# Stepwise changes to a minibinder against a YkgJ family protein

The target was a YkgJ family cysteine cluster protein from Desulfobulbaceae, possibly a single domain of it.

Target sequence: MTTQAAKDLTTYYSGSITDKLRVARRLYQQHGPRLLQNRDITDTLESLQHKANDLDEQMLAMGMGARCSACAARVDGGCCSSYMAGNTDGIVLLINLLLGISITPADNGEECCYLGPRGCIFTIKPIFCLNYNCSHIQQEATKEELKNLEIRTGALLSEQIGLEKLLLQLAEK

Starting binder sequence: SVEEIKEEIKELFEEFQENSNTPEAYIQEAERFQKQLYLILGEKATRLLQKVANDEYKSAEEVLEDVEKVFQ

All structures and outcomes below were computed with a model and, although plausible, have not been checked by experiment.

## Round 1: p.Leu49Phe

Leu49, in the binder's third helix, only grazed target Ile127, Asn131 and Leu157. Replacing it with phenylalanine was predicted to be highly deleterious. The variant could not be placed reliably on the target, perhaps because the site had no room for an aromatic ring.

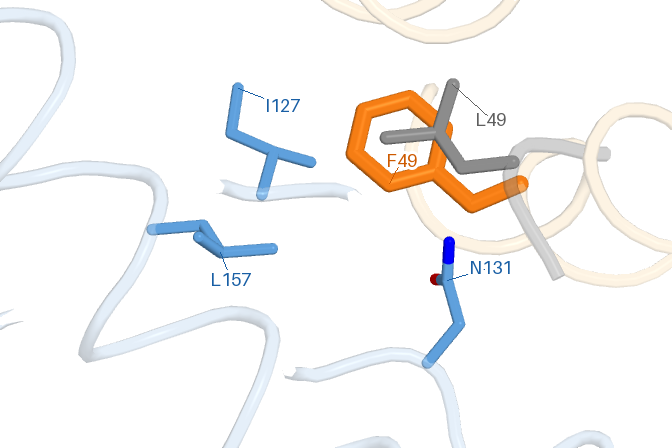
The p.Leu49Phe change beside target Ile127, Asn131 and Leu157, with the old side chain in gray, the new one in orange and target residues in blue. Each close-up shows one of several predicted models, with close polar atoms joined by dashes; the description keeps to bonds found in a majority of the models.

## Round 2: p.Asn54Ile

Binder Asn54, in helix 3, lay against target loop residues Tyr132 and Asn133 and hydrogen-bonded to the Asn133 backbone. Isoleucine was predicted to be neutral, and the working design stayed unchanged. Only the Tyr132 contact survived, and binder Glu43 also lost its hydrogen bond to target Ser158, suggesting that neither bond was essential.

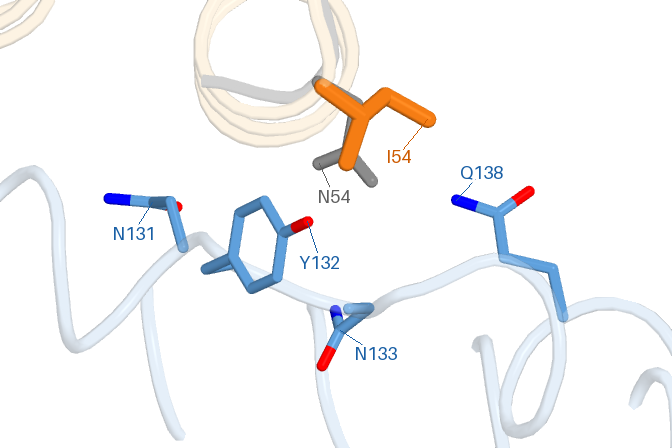
The p.Asn54Ile change with target Asn131, Tyr132, Asn133 and Gln138.

## Round 3: p.Glu31Lys

In helix 2, binder Glu31 touched target Asn87 and Ile127, hydrogen-bonded to Asn87 and the Phe128 backbone, and sat near the like-charged Asp89. The lysine variant ranked far worse. No dependable binding mode emerged. Although its charge complements Asp89, lysine is long and its side chain cannot accept hydrogen bonds, which may have suited this site poorly.

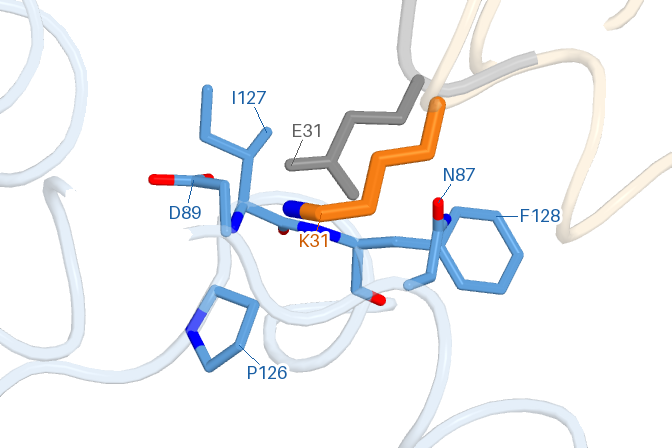
The p.Glu31Lys change with target Asn87, Asp89, Ile127 and Phe128.

## Round 4: p.Lys35Glu

One helical turn further along, binder Lys35 rested against target Ile127 and formed a salt bridge with Glu164. Reversing its charge was predicted to weaken binding severely. The complex became uncertain, probably because attraction to Glu164 had turned into repulsion.

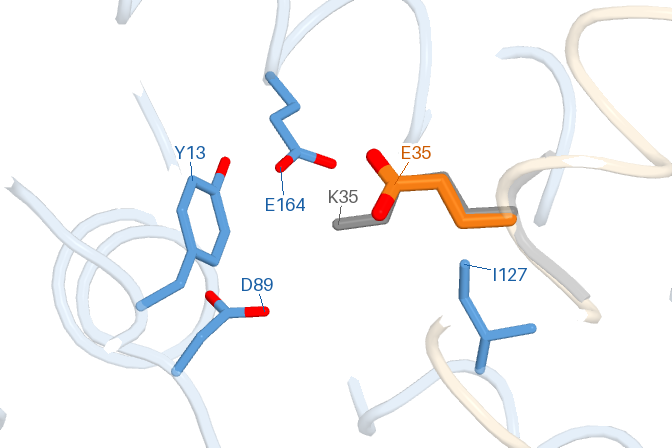
The p.Lys35Glu variant laid onto the earlier design's pose, with target Tyr13, Asp89, Ile127 and Glu164.

## Round 5: p.Glu43Arg

Binder Glu43, early in helix 3, touched and hydrogen-bonded to target Ser158. Arginine here ranked worse and left the binder's position unresolved. Since that bond had been lost harmlessly in round 2, the added bulk or reversed charge seemed a likelier cause.

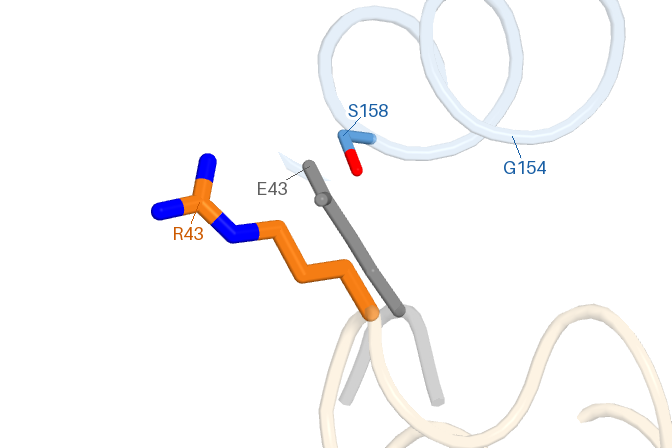
The p.Glu43Arg change with target Gly154 and Ser158.

## Round 6: p.Gln50Leu

Gln50, in binder helix 3, met target Asn131 and Glu150. A change to leucine was predicted to be damaging. The model settled on no clear arrangement, possibly because a purely hydrophobic side chain was a poor match for these polar neighbours.

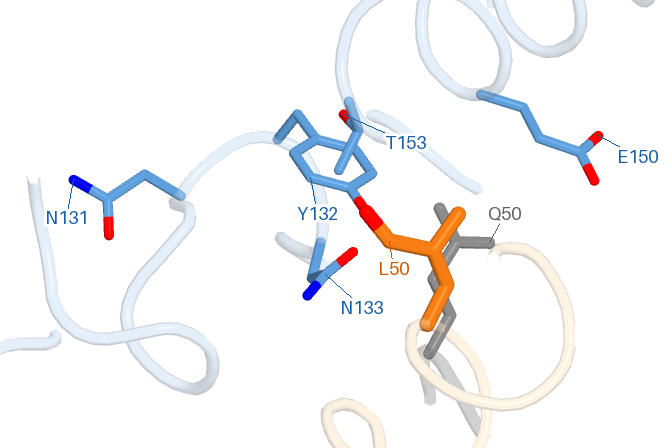
The p.Gln50Leu change with target Asn131, Tyr132, Asn133, Glu150 and Thr153.

## Round 7: p.Lys35Leu

Leucine replaced binder Lys35, the neighbour of target Ile127 and salt-bridge partner of Glu164. This change was predicted to weaken binding, though less than glutamate had. Again the placement was unreliable. Together, the two variants suggested that the positive charge itself mattered and that hydrophobic contact could not replace it.

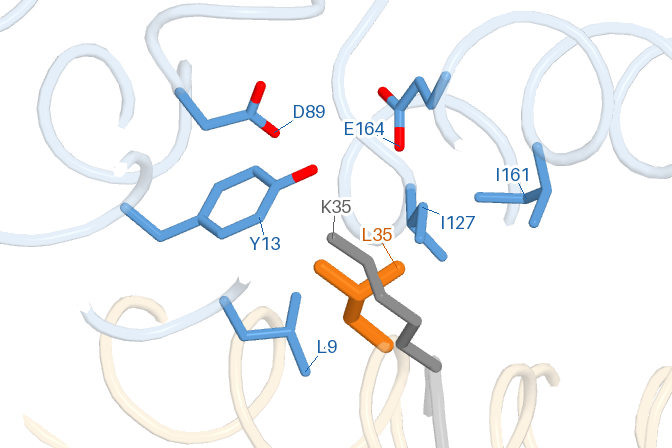
The p.Lys35Leu change with target Tyr13, Ile127, Ile161 and Glu164.

## Round 8: p.Leu39Glu

Leu39, late in binder helix 2, had no persistent contact with the target. Glutamate at this position ranked far worse, yielding no credible complex. The contacts did not explain this, although the leucine may have supported the binder's own fold or a hydrophobic edge of the interface.

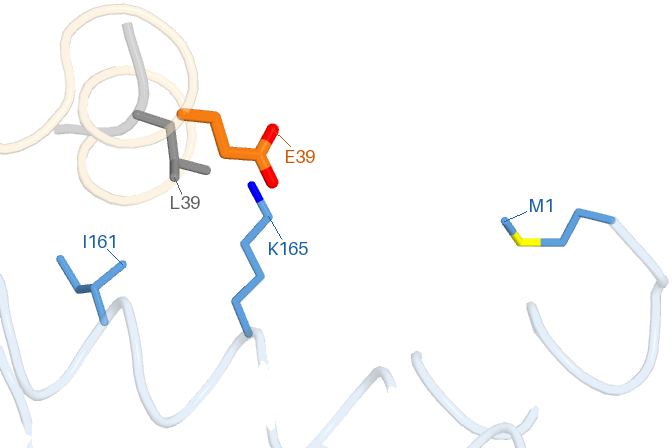
The p.Leu39Glu change with target Met1, Ile161 and Lys165.

## Round 9: p.Glu31Thr

Threonine replaced binder Glu31, which hydrogen-bonded to target Asn87 and the Phe128 backbone while lying close to Asp89. The change was predicted to be advantageous, and the variant became the working design. Thr31 kept the Asn87 hydrogen bond but not the backbone one. Removing a negative charge near Asp89 while retaining a hydrogen-bonding oxygen may have helped in this background.

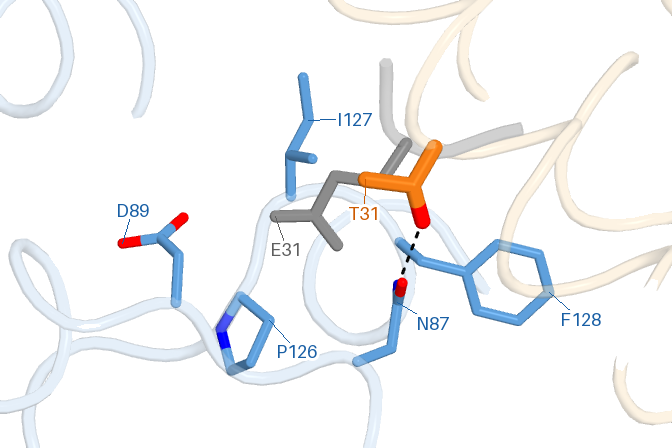
The p.Glu31Thr change with target Asn87, Asp89, Ile127 and Phe128.

## Round 10: p.Leu49Ala

In the working design, binder Leu49 now leaned on target Asn131. Shortening it to alanine was predicted to strengthen binding, and the change was carried forward.

Ala49 scarcely reached Asn131, but binder Gln34 and Tyr38 both gained hydrogen bonds to that residue, and Lys35 reached target Ile161. Binder Tyr38 gave up its hydrogen bond to target Ser158, while Pro23 and Gln50 lost contact with target Tyr83 and Glu150, respectively. The smaller side chain probably let the helices settle around Asn131, consistent with the cost of phenylalanine in round 1.

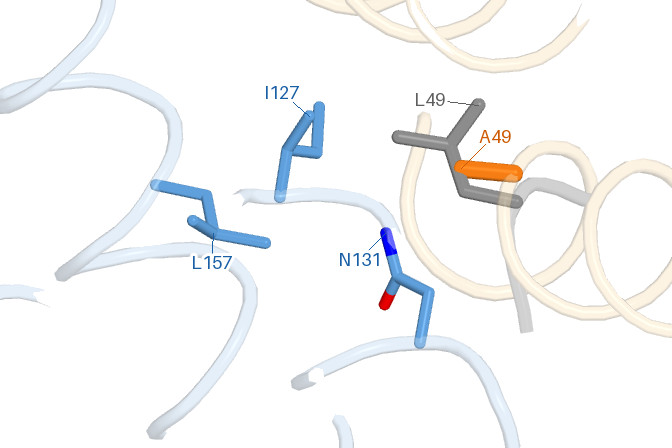
The p.Leu49Ala change with target Ile127, Asn131 and Leu157.

## Round 11: p.Tyr26Ser and p.Thr46Asp

Binder Tyr26, in helix 2, lay against target Phe128. Thr46, in helix 3, covered target Glu150, Thr153 and Gly154 and hydrogen-bonded to the Gly154 backbone. The pair of changes ranked about level with the working design and was not kept.

Ser26 made no lasting contact, and Asp46 retained its neighbours without the hydrogen bond. Binder Asn54 gained a bond to the backbone of target Asn131, which may have offset these losses. The effects of the two changes could not be separated.

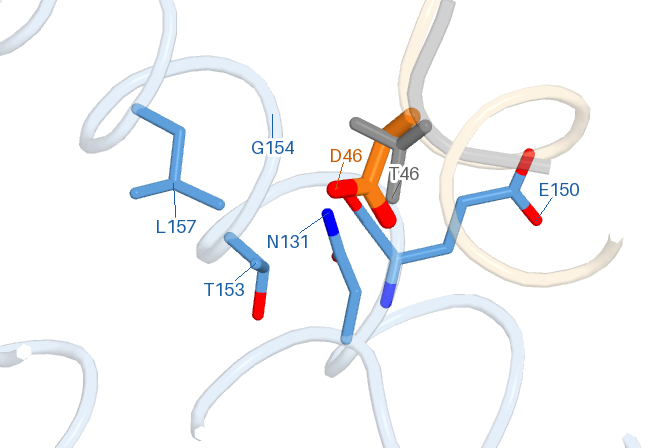
The p.Thr46Asp change with target Glu150, Thr153 and Gly154.

## Round 12: p.Gln34Met

Gln34, in binder helix 2, touched target Ile127 and hydrogen-bonded to Asn131. Methionine was predicted to be tolerated without benefit, so glutamine stayed. Met34 nestled against target Ile127, Phe128 and Asn131, while binder Tyr38 lost contact with target Ser158. Broader nonpolar contact apparently made up for the missing hydrogen bond.

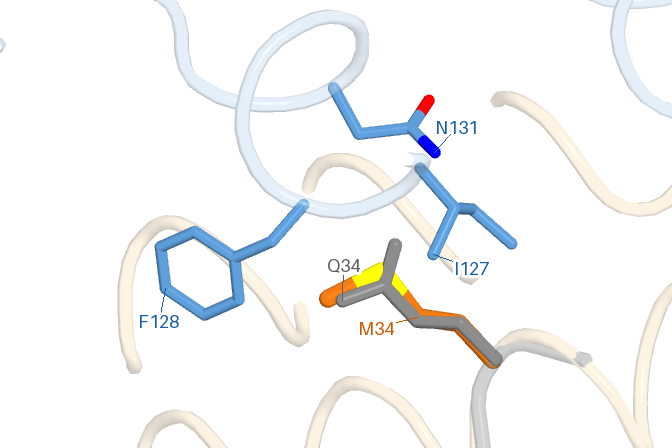
The p.Gln34Met change with target Ile127, Phe128 and Asn131.

## Round 13: p.Tyr26Phe and p.Thr31Glu

Binder Tyr26, which contacted target Phe128, lost its hydroxyl group. Thr31, which touched target Ile127 and hydrogen-bonded to Asn87, reverted to glutamate. Together these changes were predicted to be beneficial, and both entered the working design.

Phe26 stayed against Phe128. Glu31 contacted target Asn87, Pro126 and Ile127 and hydrogen-bonded to Asn87 and the backbones of Ile127 and Phe128, despite the nearby Asp89. The backbone of binder Glu43 gained a bond to target Ser158, which Tyr38 no longer touched. Neither change could be credited alone, but the contrast with round 9 suggested that the preference at position 31 depended on the surrounding sequence.

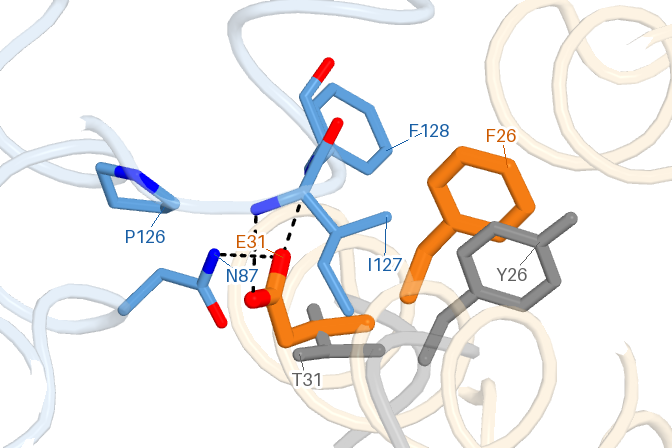
The p.Tyr26Phe and p.Thr31Glu changes with target Asn87, Pro126, Ile127 and Phe128.

## Round 14: p.Ile27Leu and p.Tyr38Ala

Both changes lay in binder helix 2. Ile27 sat among target Tyr83, Met84, Asn87 and Phe128, while Tyr38 spanned Ile127, Leu157 and Ile161 and hydrogen-bonded to Asn131. The double variant ranked far worse.

Leu27 kept the same neighbours, whereas Ala38 only brushed Ile161. Binder Glu31 also let go of target Asn87, and Glu43 lost its backbone bond to target Ser158. Removing the large ring from a hydrophobic patch was the likelier cause, although neither change was tested alone.

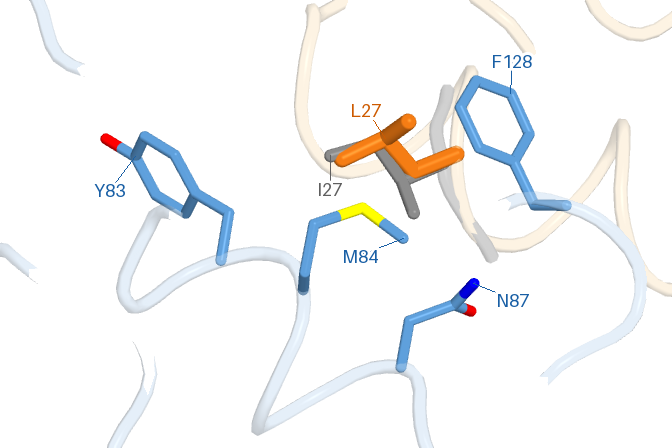
The p.Ile27Leu change with target Tyr83, Met84, Asn87 and Phe128.

## Round 15: p.Leu39Gln

By this stage, binder Leu39 rested on target Ile161. Glutamine in its place was predicted to be strongly damaging.

Gln39 still met Ile161, binder Tyr38 regained target Ser158, and Gln50 gained hydrogen bonds to the target backbone at Leu130 and Tyr132. However, binder Glu31 lost its close fit with target Asn87 and Pro126 and its bond to the Phe128 backbone. Taken with round 8, this suggested that position 39 needed hydrophobic character, whether or not the polar replacement was charged.

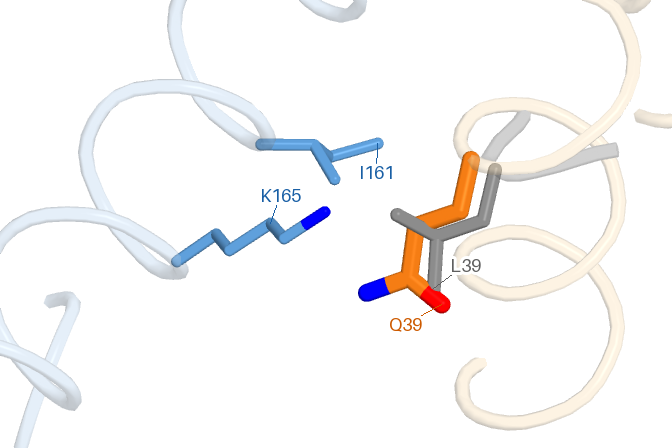
The p.Leu39Gln change with target Ile161 and Lys165.

## Round 16: p.Ala49Gln

Binder Ala49 made only marginal contact with target Asn131. Enlarging it to glutamine was predicted to weaken binding greatly.

Gln49 likewise hardly engaged Asn131. Binder Gln50 gained contact with target Glu150 and a hydrogen bond to Thr153. Binder Tyr38 returned to target Ser158 but lost its bond to Asn131, and Lys35 no longer lay snugly against target Ile161 and Glu164. The added bulk apparently undid much of the rearrangement seen in round 10.

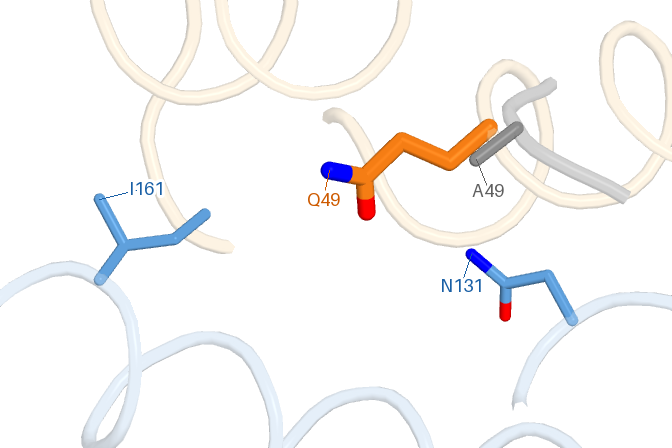
The p.Ala49Gln change with target Asn131 and Ile161.

## The final design

The working design from round 13 was the best overall. It ranked far better than the start, and its interface was predicted with confidence. Because position 31 had returned to glutamate, it differed from the start only by p.Tyr26Phe and p.Leu49Ala.

Final binder sequence: SVEEIKEEIKELFEEFQENSNTPEAFIQEAERFQKQLYLILGEKATRLAQKVANDEYKSAEEVLEDVEKVFQ

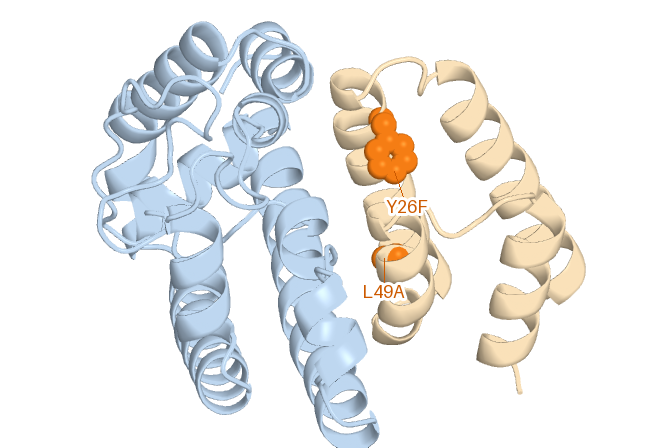
The whole final complex, with the target in pale blue, the binder in pale orange and the side chains that differ from the start as orange spheres.

## What the predictions favored

Binder helix 2 carried much of the interface. The best model placed hydrophobic Phe26, Ile27 and Ala30 around target Phe128, and Tyr38 and Leu39 against the patch containing target Ile161. Position 31 favored a hydrogen-bonding partner for target Asn87, either threonine or glutamate depending on context, and position 35 favored a positive charge facing target Glu164. In helix 3, the predictions favored a very small residue at position 49, polar glutamine at 50 and glutamate at 43.

Binder positions 34 and 54 tolerated hydrophobic replacements, and 26 and 46 tolerated a joint change to serine and aspartate. The predictions argued against bulk at 49, polar residues at 39, loss of the positive charge at 35, lysine at 31, arginine at 43, leucine at 50 and, less certainly, removal of the ring at 38.